# Designing a nanobody against a Lotharella protein

The target is a ribosomal protein eL8/eL30/eS12/Gadd45 domain-containing protein from Lotharella.

Target sequence, possibly a single domain: MVSKSASLKMSSALKKKIIMSINENIHKKKTIIGKKNVLKKLCDKKIDTIIACNNIPVYLKIQLRLYSKLYGVKLIEFDGDNIELAIACNLGFRVTVISILR

Starting nanobody, numbered sequentially: QVQLVESGGGLVQAGGSLRLSCAASERISRFATMGWFRQAPGKEREFVAAIINFVDYTDYADSVKGRFTISRDNNKNTISLQMNSLKPEDTAVYYCAAVREALTYYSEKDFDHWGQGTQVTVSS

This is the structural model for those sequences.
């Protein structure tokens, strides 16, 4: 019998580049952190990219995809949960959603 | 409505080169993934190459690795596919595709926007 379990995984190289890009933008003060803050800022048309951890609720995944299409904003699913994303960004709190400003 | 327009197709001898270009009706930086697919007569559309616009990351089908290079030009608002060492089996209609989500798989169904295609014919 052959197991058919598969998980969606991001390559190590891509994940590192994404982490580096997030941290560069944090240093440049071009990020907004937190679901509520990001959602408030979307209609200002200043968001370039939204990064979400992989353990967000399904309703939020659907909402972010809709907003991505509506506002022309790139959407990245980070290959890690809200704790792993926080650690990658050297943040002292759990992070569900981060946005990069234009 | 997003529009993608391919150009640069044509007839070329085996071993030759072609460069395809894809122009977009909005800024290409608004798409997290852009790429190229191709469809030979009687076959399903297959993935060729992709570029992730958030970072400097490209990916290729095994059949084209080392021969094809995808690139972007933000000034011209295009992506391109440089095709070297062409073989008759590269003969196909080549399509540009785009989606706002960064993809880790490159299935035809995951791309939202498509061009009309450009014919590439490689003669022996």
């Amino acid at each position: 019998m052959v197991s058919k379990s598969a998980s969606l995984k991001m390559s190590s190289a891509l994940k590192k580049k994404i982490i580096m890009s997030i941290n560069e933008n944090i240093h440049k003060k071009k990020t907004i952190i937190g679901k509520k803050n990001v959602l408030k800022k979307l209609c200002d048309k200043k968001i370039d990219t939204i990064i979400a951890c992989n353990n967000i609720p399904v309703y939020l995944k659907i909402q972010l995809r809709l907003y991505s299409k509506l506002y022309g904003v790139k959407l990245i699913e980070f290959d890690g949960d809200n704790i792993e994303l926080a650690i990658a960004c050297n943040l002292g709190f759990r992070v569900t959603v981060i946005s990069i400003l234009r | 409505q997003v529009q993608l327009v391919e150009s640069g197709g044509g007839l070329v001898q085996a071993g030759g080169s072609l460069r395809l270009s894809c122009a977009a009706s909005e800024r290409i930086s608004r798409f997290a993934t852009m790429g190229w697919f191709r469809q030979a007569p009687g076959k399903e559309r297959e993935f060729v190459a992709a570029i992730i616009n958030f970072v400097d990351y490209t990916d290729y089908a095994d059949s084209v690795k080392g021969r094809f290079t995808i690139s972007r030009d933000n000034n011209k608002n295009t992506i391109s596919l440089q095709m070297n060492s062409l073989k008759p089996e590269d003969t196909a209609v080549y399509y540009c595709a785009a989606v706002r989500e960064a993809l880790t798989y490159y299935s035809e169904k995951d791309f939202d926007h498509w061009g009309q295609g450009t014919q590439v014919t490689v003669s022996s």

Every structure and outcome here is a computed prediction, and none comes from a lab measurement.

1. Is the R100W variant affinity-enhancing, affinity-reducing or neutral? It is predicted to be affinity-reducing. The binder's R100, in CDR3, rests against target G72 and shares a backbone hydrogen bond with target L75. Tryptophan keeps both and also reaches target K69, so the contacts do not explain the decline.

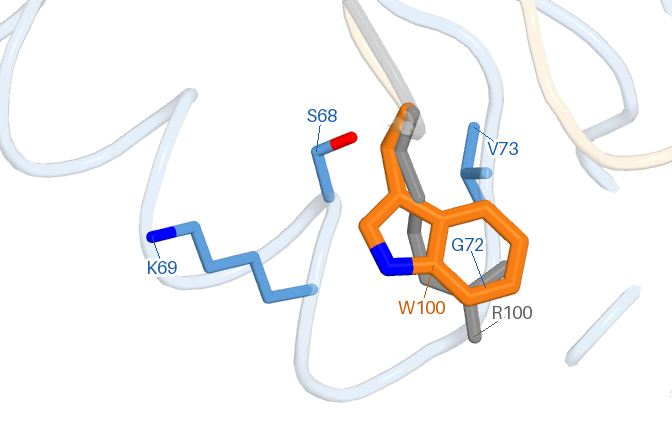
R100W near target S68, K69, G72 and V73, with the old side chain gray, the new one orange and target residues blue. Throughout, dashed lines are the polar contacts of just the one model drawn; the text follows the consensus of the predictions, so the two can differ.

2. Is the effect of D56P with A102P on affinity positive, negative or null? The predicted effect is strongly negative. The backbone of D56 in CDR2 hydrogen-bonds to target K17, and that of A102 in CDR3 to target L75. The candidate has no reliable placement, perhaps because proline restricts the backbone and cannot donate a hydrogen bond.

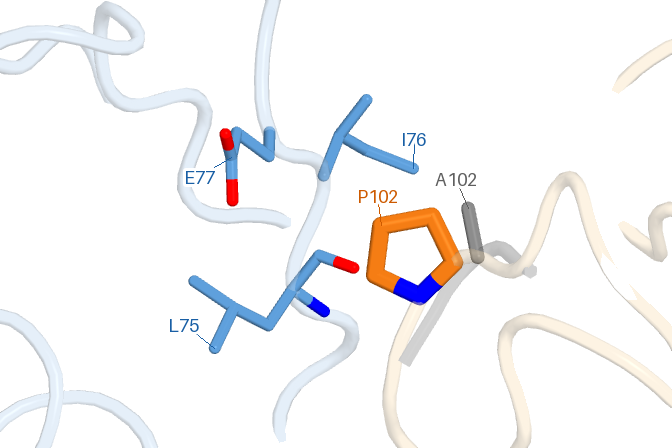
A102P laid onto the earlier design's pose, beside target L75, I76 and E77.

3. How does F31L with F54L compare with the running best in affinity? It is expected to fall far short. Either residue at CDR1 position 31 only grazes target K74. In CDR2, F54 nestles among target I18, S21, T49, K74, I76 and I100, whereas leucine keeps only T49 and I76. Underfilling this largely hydrophobic site is the likelier cause, though neither substitution is tested alone.

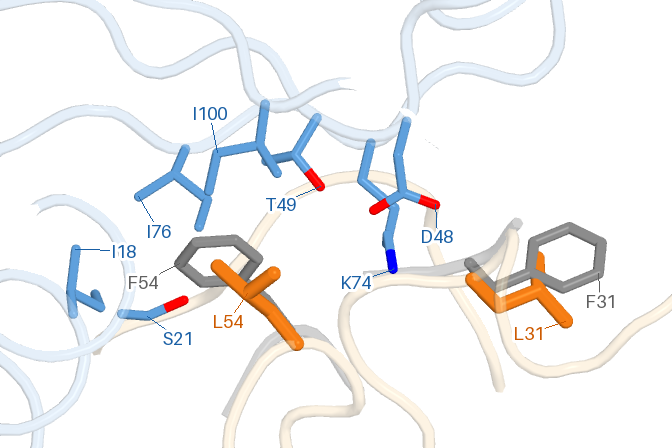
F54L and F31L with target I18, S21, T49, K74, I76 and I100.

4. Does F31L with Y57I outperform the running best at binding? No, it is predicted to underperform badly, and its position on the target is uncertain. Y57 in CDR2 lies against target L14 and K17 and hydrogen-bonds to target S11. Isoleucine has neither its ring nor its hydroxyl, but the marginal F31L is also present and may share the blame.

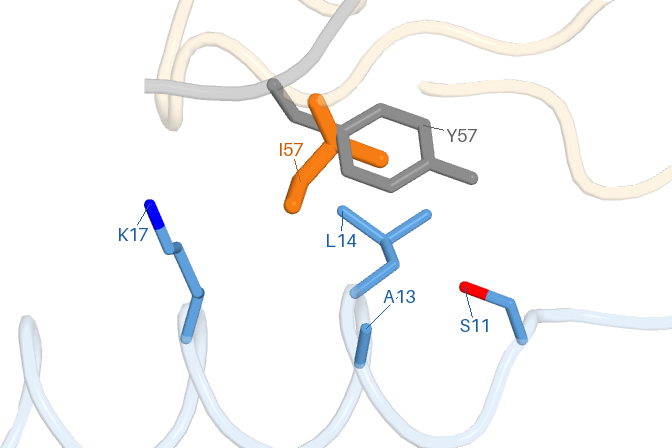
Y57I beside target S11, A13, L14 and K17.

5. Are R30K and A32G likely to make the binder stickier? No, it is predicted to be much less sticky, with no dependable pose. In CDR1, R30 hydrogen-bonds to the backbone of target Y71 and G72, and A32 touches target K74. Lysine may not reproduce arginine's bonding geometry, while glycine removes a methyl group and may loosen the loop.

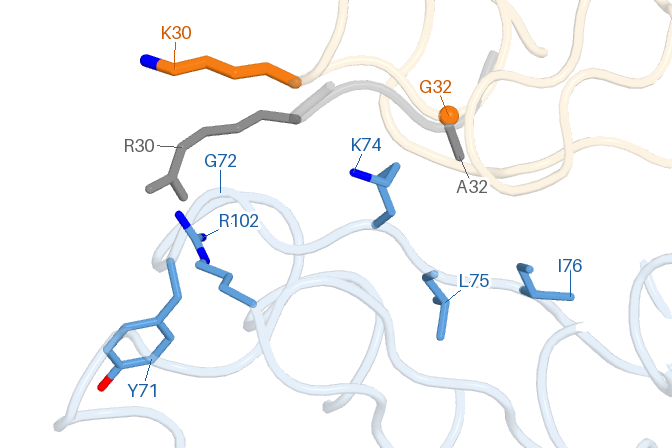
R30K and A32G near target Y71, G72, K74 and R102.

6. Does E101P with A102V enhance affinity, reduce it or leave it alone? It sharply reduces predicted affinity, and no trustworthy complex emerges. E101 in CDR3 forms a salt bridge with target R65, which proline cannot make. Proline and branched valine together might also distort the backbone that pairs with target L75.

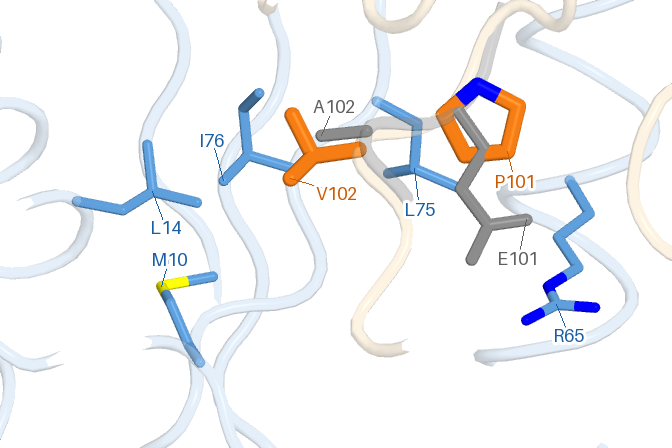
A102V and E101P near target R65, L75 and I76.

7. What effect do F54I and A102F have on affinity? The computed effect is negative. Of the target residues around binder position 54, isoleucine retains only I76. The binder's F102 keeps the bond to target L75 and extends from I76 to M10, L14 and I18. However, binder Y57 loses target S11, and binder T104 loses target M10. The new packing apparently cannot offset these losses.

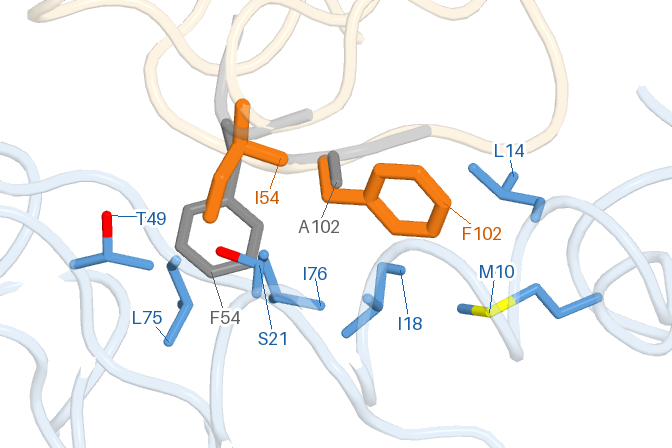
F54I and A102F among target M10, L14, I18, T49 and I76.

8. How does A32P with Y105P measure up to the running best? Its predicted affinity falls well short, and its placement is unresolved. The binder's A32 sits against target K74, while Y105 in CDR3 only brushes target S7 and L8. With so little direct contact at stake, the prolines may act by reshaping their loops.

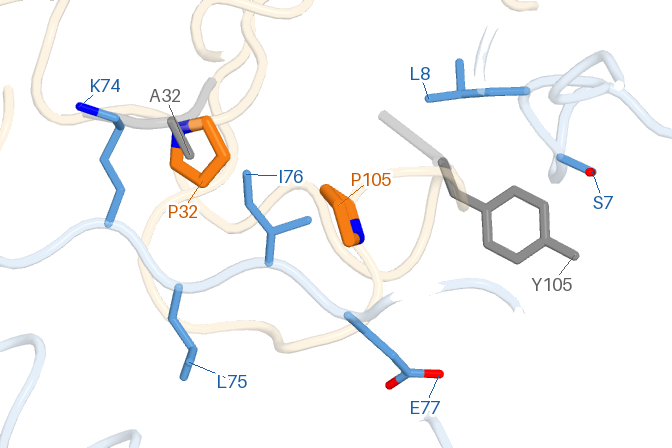
A32P and Y105P with target S7, L8 and K74.

9. Does R30T with Y57R bind better than the running best? No, it is modelled as much weaker, without a credible pose. Threonine is probably too short for the bonds that binder R30 makes to target Y71 and G72. Arginine at binder position 57 would replace a ring lying on target L14 and K17 with a charge that K17 could repel.

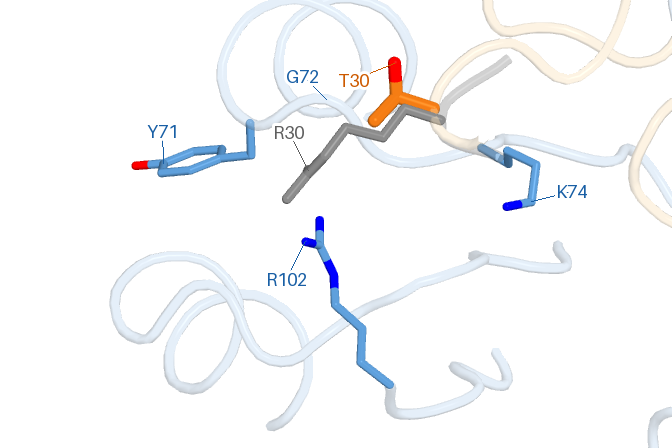
R30T near target Y71, G72, K74 and R102.

10. Should R100Y with A102S make the binder stickier? Yes, it is predicted to be stickier. Tyrosine keeps contact with target G72 and adds S68 and K69. Serine stays against target I76 and gains a hydrogen bond to the backbone of target E77. Both preserve the backbone pairing with target L75, and either could supply the gain. This candidate becomes the running best.

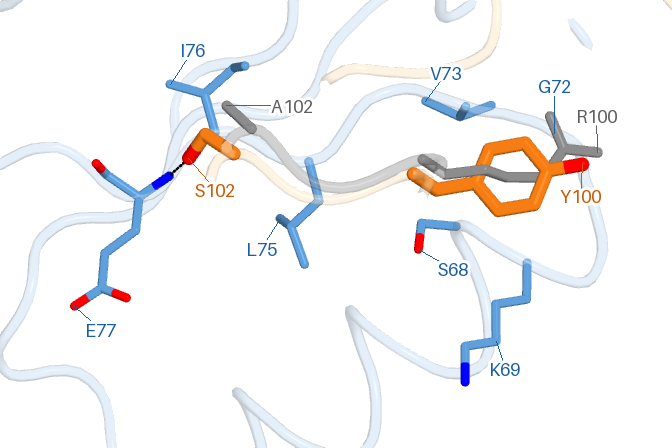
R100Y and A102S with target S68, K69, G72, L75, I76 and E77.

11. Is Y100V with Y105R enhancing, reducing or neutral for affinity? It is predicted to be about neutral. Valine keeps target S68, K69 and L75 but loses G72, and arginine touches target L8 as Y105 does in the running best. Binder R30 gains a hydrogen bond to the backbone of target K69 and escapes the like charge of target R102, while binder D112 gains a salt bridge with target R65. These shifts may balance out, and the running best stands.

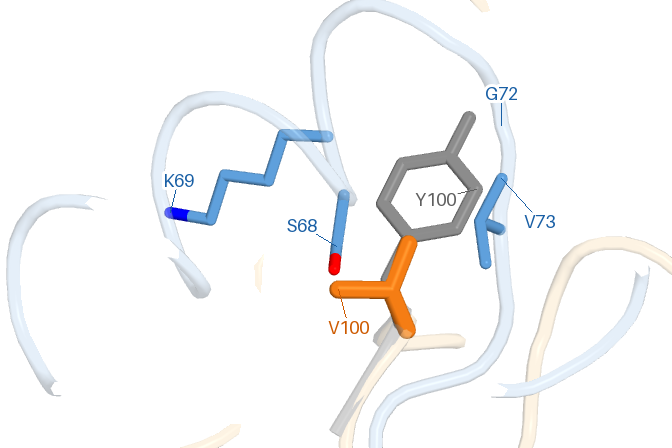
Y100V beside target S68, K69, G72 and V73.

12. Do S29D and V55I affect affinity positively, negatively or not at all? The computed effect is heavily negative, and the pose is uncertain. S29 in CDR1 bonds through its backbone to target K74, and V55 in CDR2 fits against target K17 and I18. A new charge or an extra carbon could disturb these contacts, but the cause remains unclear.

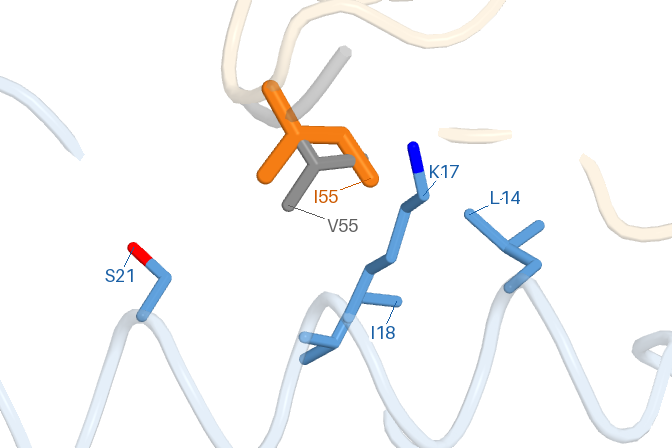
V55I beside target L14, K17, I18 and S21.

13. How does D56I with Y106I compare with the running best? It trails far behind in predicted affinity. The binder's I56 keeps the backbone bond to target K17, and CDR3 position 106 trades a glancing touch on target S5 for packing against L8. Elsewhere, binder F54, Y100 and T104 lose target K74, S68 and M10, respectively. Removing a negative charge near K17 might also hurt.

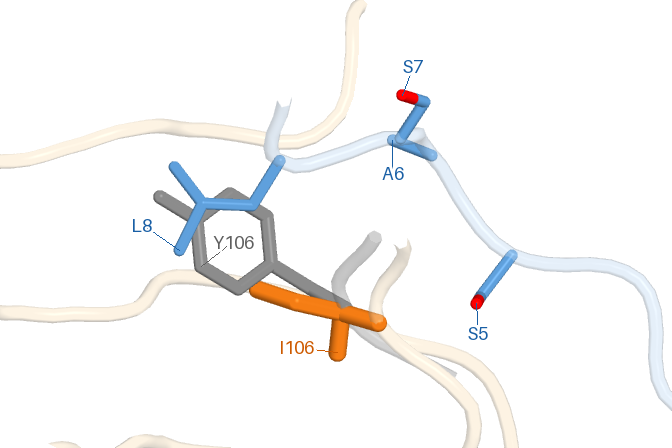
Y106I beside target S5, A6, S7 and L8.

14. Does I52L with Y105V outperform the running best? Yes, it is predicted to bind better. I52 in CDR2 scarcely reaches target L14, whereas leucine settles against it, and valine maintains the contact with target L8. Binder F54 exchanges target K74 for I22, and binder Y57 loses target A13. A closer hydrophobic fit is plausible, though neither substitution is isolated. Both carry forward in the new running best.

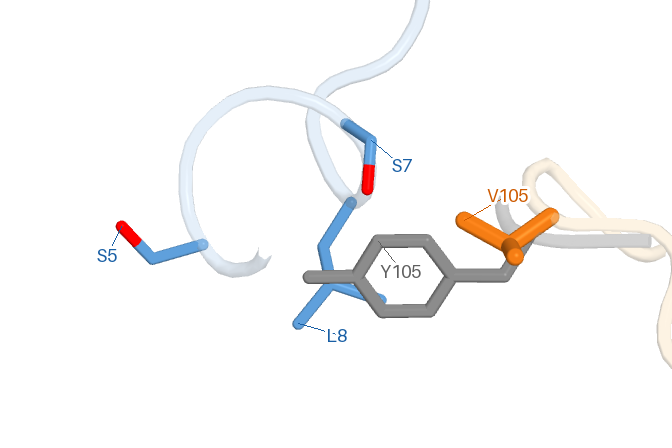
Y105V beside target S5, S7 and L8.

15. Are Y57L and Y100K likely to make the binder stickier? No, it is expected to be far less sticky, and cannot be placed with confidence. Leucine removes the ring on target L14 and K17 and the hydroxyl available to target S11. Lysine replaces the ring beside target K69 and G72, but the starting arginine was also positive, so repulsion alone is a doubtful explanation.

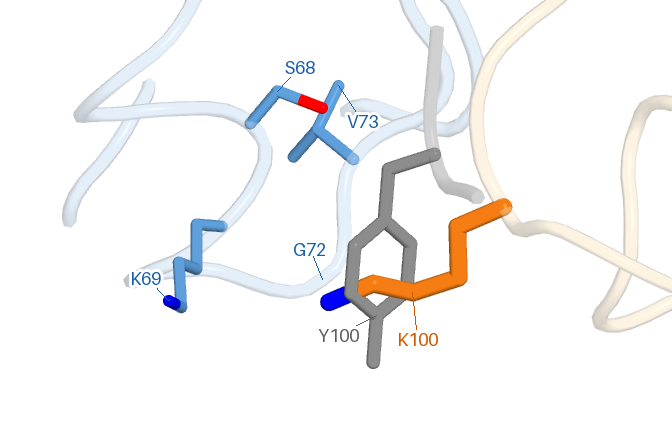
Y100K beside target S68, K69, G72 and V73.

16. Is S102M affinity-enhancing, affinity-reducing or neutral? It is predicted to be affinity-enhancing. Methionine gives up serine's hydrogen bond to target E77, keeps L75 and I76, and reaches I18. Its flexible, nonpolar chain seems to suit these isoleucines well enough to outweigh further losses: binder Y57's bond to target S11, binder E101's packing on target R65 and binder T104's contact with target M10. This candidate becomes the running best.

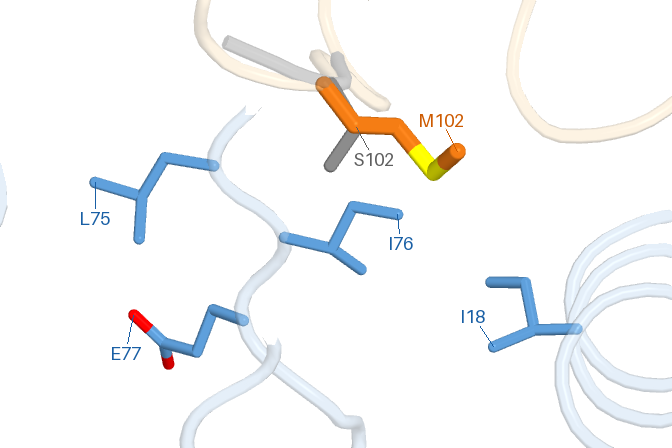
S102M with target I18, L75, I76 and E77.

17. Is the effect of R30V with Y100I on affinity positive, negative or null? The predicted effect is negative. Valine still touches target G72 and avoids the like charge of target R102, but forfeits the hydrogen bonds to target Y71 and G72. Isoleucine keeps target K69 and L75 while swapping G72 for S68. Binder Y57 regains target S11, and binder E101 and D112 add contacts with target R65, apparently without making up the difference.

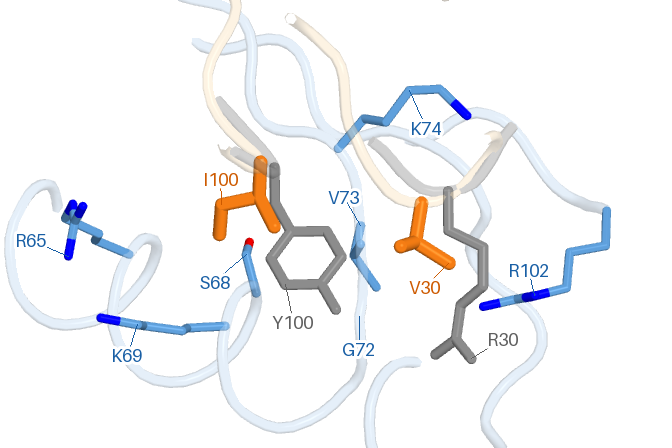
Y100I and R30V with target R65, S68, K69, G72 and R102.

The best design overall is candidate 16, which differs from the start by I52L, R100Y, A102M and Y105V. Its predicted binding is far better, and its interface is modelled with confidence.

Final sequence: QVQLVESGGGLVQAGGSLRLSCAASERISRFATMGWFRQAPGKEREFVAAILNFVDYTDYADSVKGRFTISRDNNKNTISLQMNSLKPEDTAVYYCAAVYEMLTVYSEKDFDHWGQGTQVTVSS

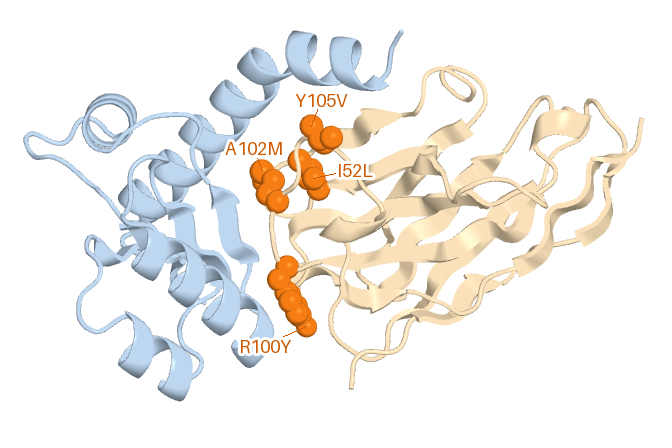
The final complex, with the target pale blue, the binder pale orange and side chains that differ from the start as orange spheres.

The predictions favor a binder that covers the target's hydrophobic surface around L14, I18, I22 and I76. That means an aromatic ring at binder position 54, leucine at 52, valine at 55, tyrosine at 57 and methionine at 102, although only methionine's benefit is isolated. Binder positions 100 and 102 should keep their backbone pairing with target L75. Tyrosine serves at 100, with valine tolerated in one combination, and valine at 105 belongs to a favorable pair.

Around this core, the favored design keeps binder R30 for the backbone of target Y71 and G72, and acidic E101 and D112 for target R65 and K69. Binder S29 and A32 stay against target K74, and binder D56 against target K17. The predictions discourage prolines in the contact loops, smaller side chains at 54, replacing R30 or Y57, and tryptophan at 100. All but the last of these warnings rest on paired substitutions, so the cost of each change alone remains uncertain.